# Tuning a minibinder against an acyl carrier protein

The starting design is a 79-residue helical minibinder that rests its fourth helix against an acyl carrier protein from Streptosporangiales. All the structures and binding effects described here come from computation, and none has been measured in a lab.

Target sequence: MSPSEENVTAELMTFVRTRFLDGDPGGELEETSPLLEWGVLDSINSAVLLTFLNERWGDDVDLETIAARDFATVRGIAAMICARSAYPRSATSRSSSATS

Starting design: SPKSFEEPPEEAEKLAKKIAKEVIKEYYGLEEDASDEEISKYLSEEAAERIKKKMIKVAKEAGSKQLLINLLVNLFHFN

Along the binder's helix 4, Lys65, Leu68, Ile69 and Leu72 gather around target Leu63, while Val73 lies against target Ser46, Ala47 and Leu50. Farther along, binder Phe76 and His77 reach toward separate target loops. Helix 3 contributes Lys52, Ile56 and Lys60, which meet the target loop carrying Glu64 and Ile66.

Each variant is built on the running best, which at first is this design.

## K65R and L72F

Within the binder, the K65R and L72F changes together decrease predicted affinity. Both original helix 4 residues touch target Leu63, and the lysine also hydrogen-bonds to target Asn54. The bulkier pair may crowd this area, but the variant has no reliable pose to confirm that, and both mutations are dropped.

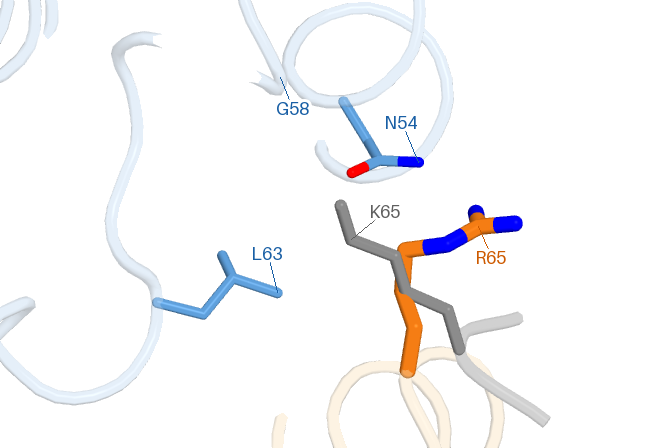
K65R beside target Asn54, Gly58 and Leu63, with the old side chain in gray, the new one in orange and target residues in blue. Here and below, any dashes link polar atoms that lie close in one sampled model; only those that persist from model to model count as bonds in the text.

## L72F

Put simply, L72F alone is predicted to make the binder stick less tightly. Binder Leu72 rests against target Leu63, where a rigid ring may fit less well than a branched chain, though the ring's placement is uncertain. Leucine stays.

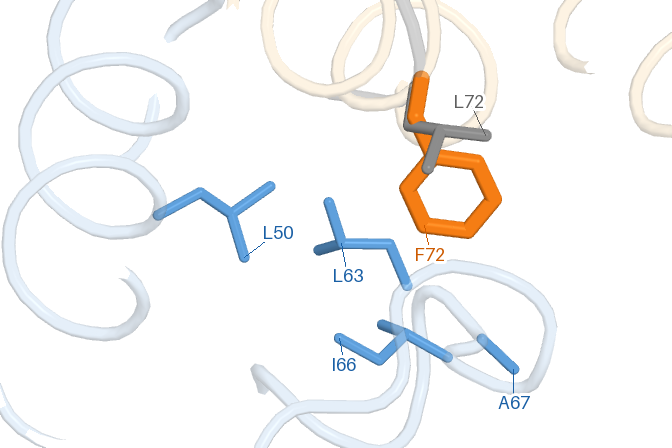
L72F among target Leu50, Leu63, Ile66 and Ala67.

## F76W

With F76W, predicted binding holds about steady. Like the phenylalanine, the tryptophan touches target Ile66, Ala67, Ala68 and Phe71, but it trades Ser46 for Leu50. Binder Val73 gains target Ser43, while binder Leu72 loses target Leu63. This largely nonpolar patch seems to have room for a bigger ring, but the running best is unchanged.

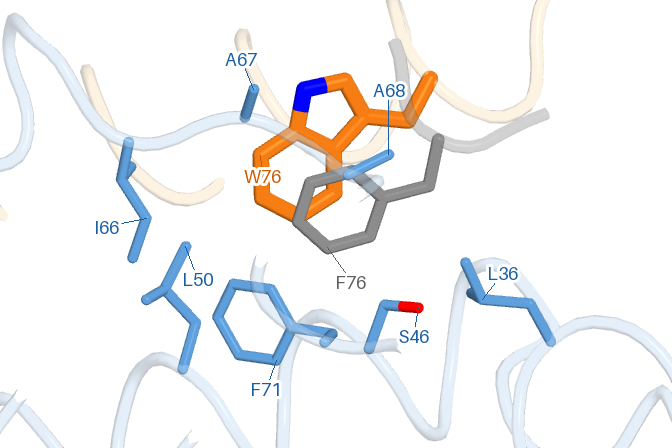
F76W with target Ser46, Leu50, Ile66, Ala67, Ala68 and Phe71.

## I56D and F76Y

What I56D and F76Y produce together is weaker predicted binding. Ile56, on binder helix 3, leans on target Glu64, which could repel an aspartate, and tyrosine adds a hydroxyl to the ring facing the nonpolar patch. The modelled complex is too uncertain to separate these effects, and neither mutation is kept.

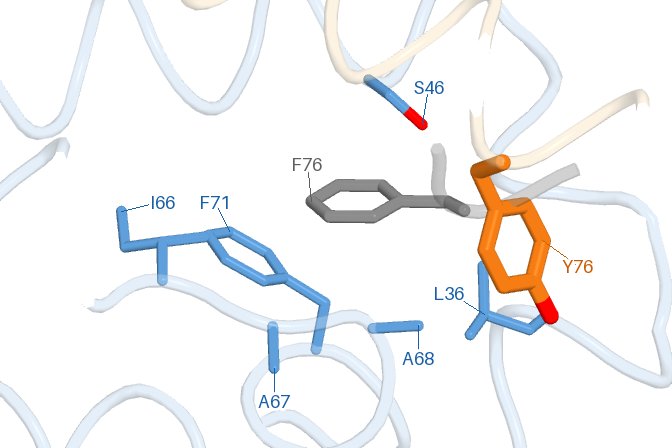
F76Y, laid onto the earlier design's pose, near target Ser46, Ile66 and Phe71.

## F76V

The F76V variant is expected to bind less avidly than the running best. Binder Phe76 spans from target Ser46 to Phe71, and valine, though hydrophobic, is probably too short to do so. No dependable pose emerges, and the mutation is set aside.

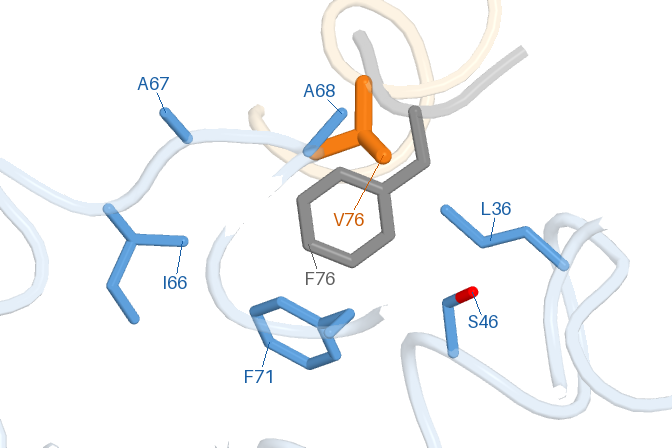
F76V facing target Ser46, Ile66, Ala68 and Phe71.

## F76T

The F76T change lowers the binder's computed affinity. Threonine is about as small as valine and more polar, so it plausibly leaves the phenylalanine's patch uncovered. Its own contacts cannot be assigned, and binder Phe76 remains.

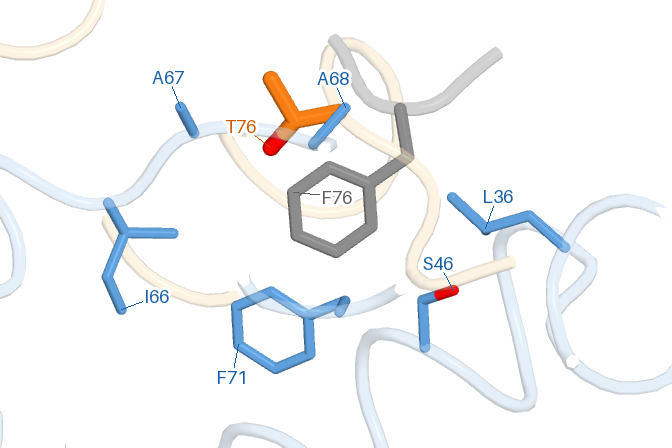
F76T, overlaid on the earlier design's pose, with target Ser46, Ile66 and Phe71.

## L68Q

In short, L68Q is predicted to leave the binder sticking much as before. Glutamine touches target Leu63 just as leucine does, suggesting that this helix 4 position need not be strictly hydrophobic. With no clear gain, it is not carried forward.

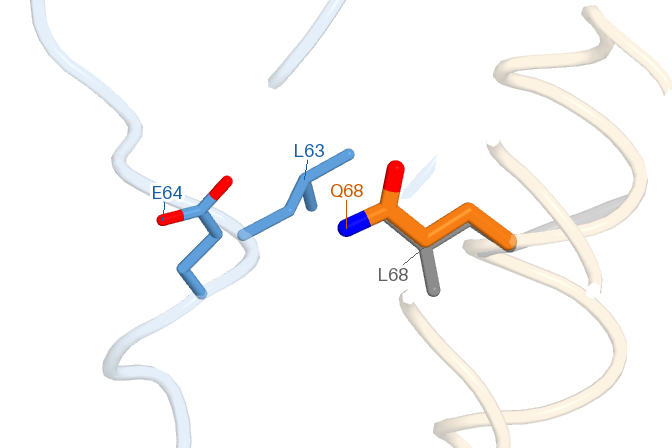
L68Q next to target Leu63 and Glu64.

## K65Y and L72A

For K65Y with L72A, predicted binding worsens sharply. Tyrosine replaces the lysine that hydrogen-bonds to target Asn54, and alanine removes most of a side chain that covers target Leu63. Either could matter, but the variant cannot be placed reliably and neither mutation is tested alone. Both are discarded.

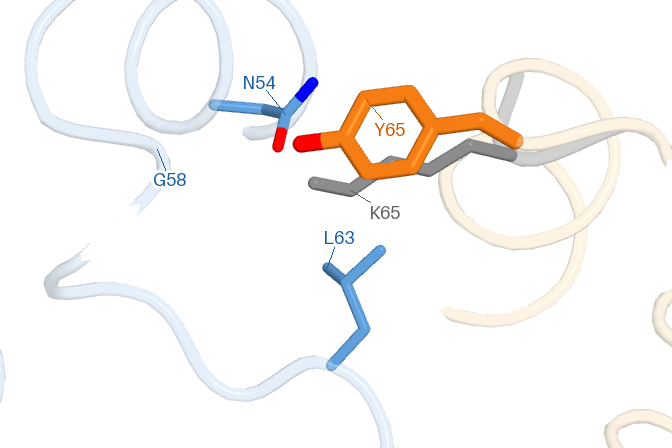
K65Y, laid onto the earlier design's pose, beside target Asn54, Gly58 and Leu63.

## Q66L

What Q66L brings is weaker modelled binding. Gln66, on binder helix 4, hydrogen-bonds to target Thr51, which a leucine side chain cannot do. That loss is a reasonable explanation, although the new geometry is unresolved. Glutamine is retained.

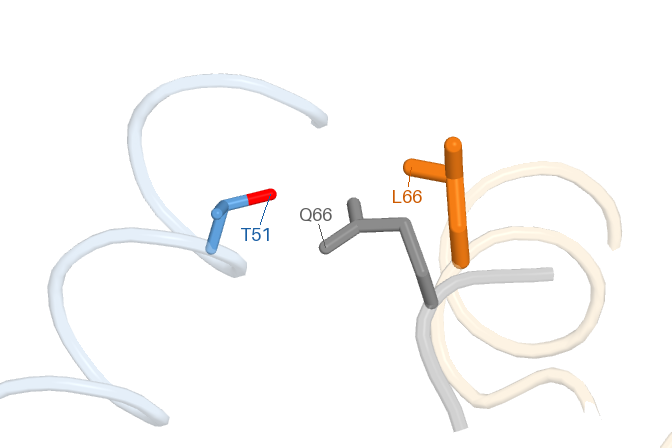
L66 replacing the binder's glutamine in Q66L, opposite target Thr51.

## F76Y

The F76Y variant is predicted to bind less avidly than the running best. Tyrosine adds only a hydroxyl to the ring that meets target Ile66 and Phe71, and burying that polar group may be costly. There is no trustworthy pose to check this against, and the mutation is dropped.

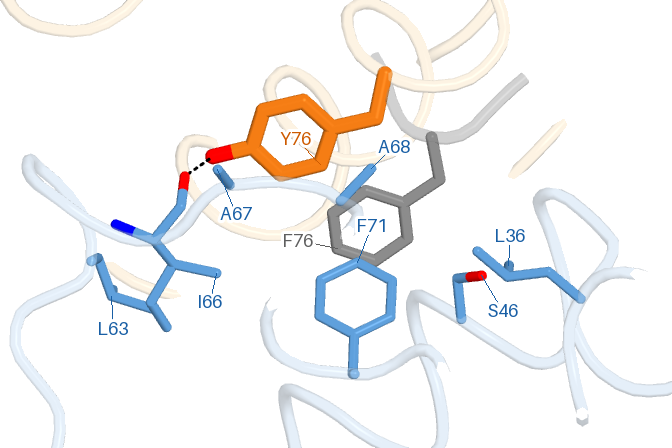
F76Y among target Leu36, Ser46, Leu63, Ile66 and Phe71.

## I69L

Within the binder, I69L reduces predicted affinity. Ile69 sits on helix 4 against target Leu50, Asn54 and Leu63. Leucine has the same size but branches differently, so shape appears to matter here, even though the new contacts are unclear. Isoleucine stays.

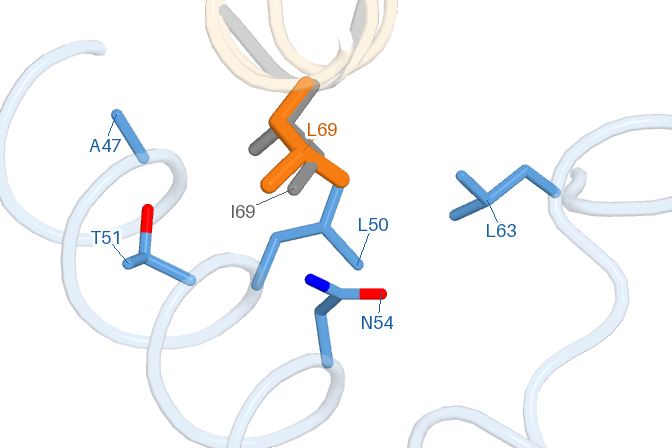
I69L with target Ala47, Leu50, Thr51, Asn54 and Leu63.

## E45Q and K60H

Put simply, E45Q and K60H are expected to leave the binder sticking about as tightly as before. On helix 3, Glu45 only grazes target Arg69, while Lys60 forms a salt bridge with target Glu64. Neither replacement keeps a lasting contact, but binder Pro9 and Val73 pick up target Ile44 and Ser43, respectively. The salt bridge may be dispensable, or the new packing may offset its loss. The running best stands.

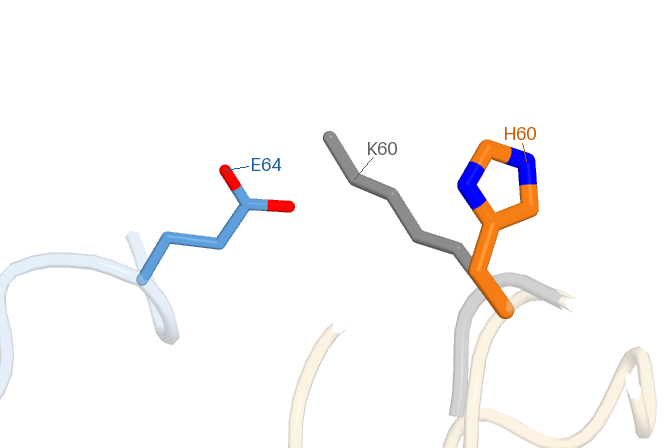
K60H near target Glu64.

## K52L

In the case of K52L, computed binding worsens. Lys52, on binder helix 3, donates a hydrogen bond to the backbone of target Ile66. Leucine's side chain has no donor, which may loosen the hold on that loop, although no firm pose is available. Lysine is kept.

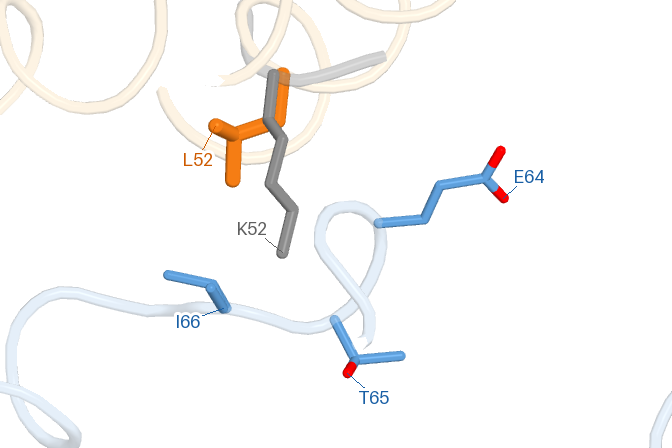
K52L, superimposed on the earlier design's pose, by target Glu64, Thr65 and Ile66.

## H77F

What H77F produces is tighter predicted binding. Near the end of binder helix 4, His77 hydrogen-bonds to the backbone of target Leu41 and touches Asp42. Phenylalanine gives up that bond but lies against target Leu36, Leu41, Asp42, Ser43 and Ser46. Meanwhile, binder Gln66 adds packing against target Thr51, and binder Phe76 lets go of target Ser46.

The broader packing seems to outweigh the lost hydrogen bond, and this variant becomes the running best.

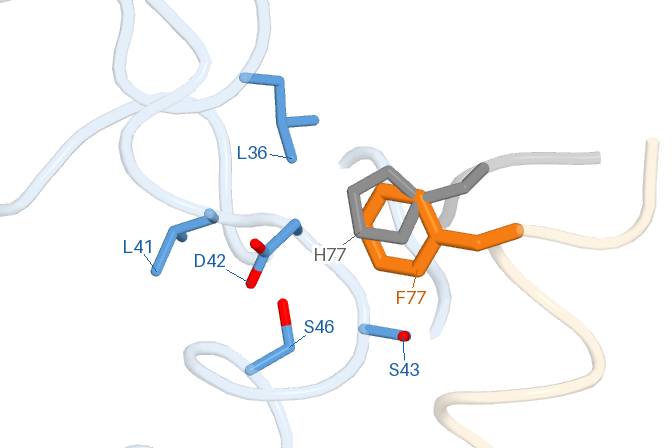
H77F with target Leu36, Leu41, Asp42, Ser43 and Ser46.

## P9F and K18E

The variant adding P9F and K18E is predicted to bind more avidly than the running best. On binder helix 1, Pro9 touches only target Ile44, whereas Phe9 also reaches Ser43 and Ala47. Nearby, binder Phe5 settles onto target Ile44, Ala47 and Val48, though binder Lys65 loses its hydrogen bond to target Asn54.

Binder position 18 makes no persistent target contact before or after. Aromatic cover over the target's hydrophobic helix face is therefore the likelier explanation, but no variant isolates it. Both mutations are carried forward.

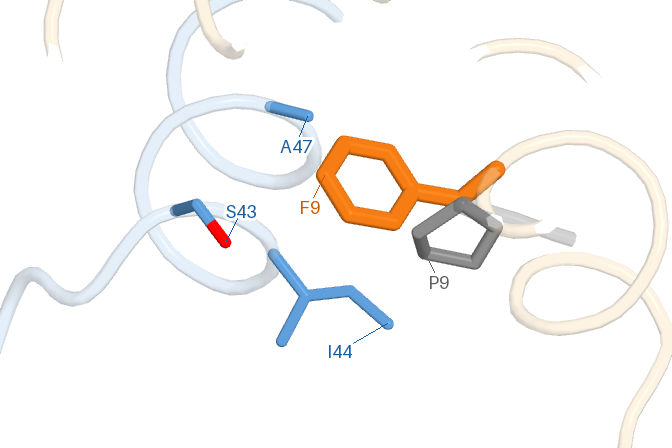
P9F against target Ser43, Ile44 and Ala47.

## I69V and F76Y

Together, the I69V and F76Y changes greatly decrease predicted affinity. The smaller valine keeps target Leu50 and Leu63 but exchanges Asn54 for Ala47. Tyrosine still touches target Ile66 and hydrogen-bonds to its backbone, yet loses Ala67 and Ala68, and binder Phe77 slips off target Asp42. The new bond apparently cannot make up for the disturbed packing, so neither mutation is adopted.

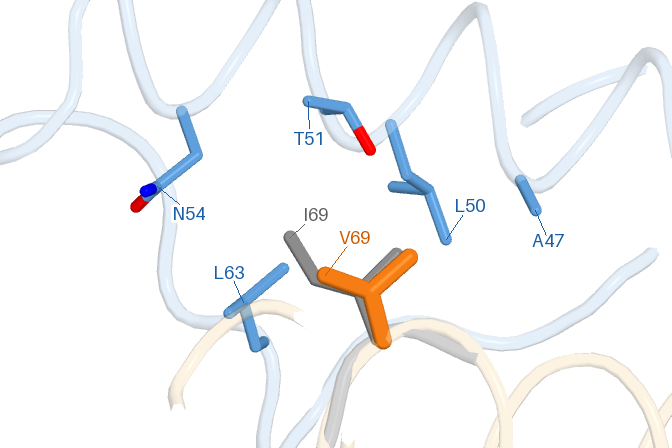
I69V among target Ala47, Leu50, Asn54 and Leu63.

## F76W with H77F, P9F and K18E in place

Put simply, F76W is now predicted to make the binder stick more tightly. In the running best, Phe76 touches only target Ile66, Ala67 and Ala68. Tryptophan keeps these and extends to target Leu50 and Phe71, and the mutation is kept.

The same swap is roughly neutral in the starting design, where phenylalanine already reaches target Ser46 and Phe71. The intervening mutations may have left more space for the larger ring to fill.

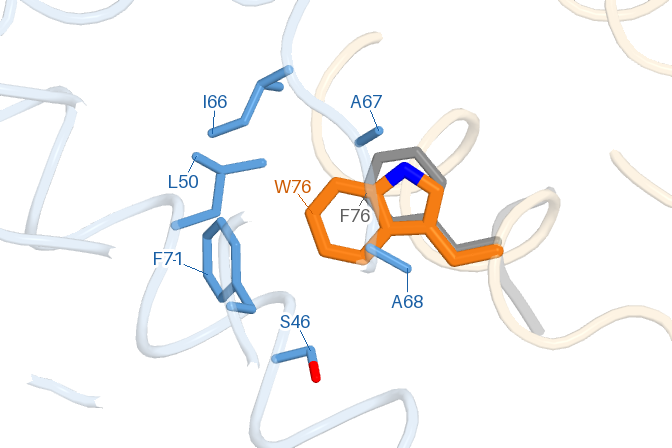
F76W beside target Leu50, Ile66, Ala67, Ala68 and Phe71.

## The final design: P9F, K18E, F76W and H77F

This last variant is the best overall. Its predicted binding is far better than the starting design's, and its interface is modelled with confidence.

Final design: SPKSFEEPFEEAEKLAKEIAKEVIKEYYGLEEDASDEEISKYLSEEAAERIKKKMIKVAKEAGSKQLLINLLVNLWFFN

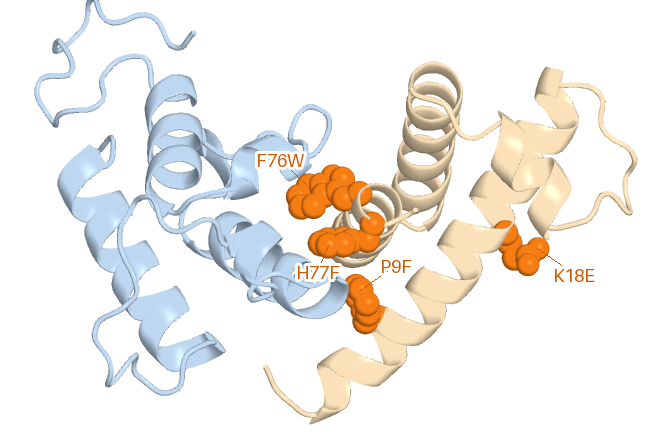
The whole final complex, with the target in pale blue, the binder in pale orange and the side chains changed by P9F, K18E, F76W and H77F as orange spheres.

## What this target wants from a binder

The predictions favor broad hydrophobic and aromatic packing, centered on helix 4. Binder Trp76 covers the patch formed by target Leu50, Ile66, Ala67, Ala68 and Phe71, while binder Phe77 lies over target Asp42, Ser43 and Ser46. Aliphatic Ile69, Leu72 and Val73 continue the binder's contact face, and helix 1 widens it by placing Phe5 and Phe9 over target Ile44 and Ala47.

They also favor hydrogen-bonding side chains at binder positions 66 and 52. Gln66 pairs with target Thr51, and Lys52 holds the target's loop backbone, at Glu64 in the final model. Binder position 68 tolerates glutamine, and the Lys60 salt bridge can go with little predicted change, at least alongside E45Q.

The predictions argue against small side chains or tyrosine at binder position 76, phenylalanine at 72, and leucine at 52, 66 or 69. The pairs K65Y with L72A and I69V with F76Y carry the largest predicted penalties. A neutral mutation, however, can be worth revisiting once its neighbors have changed.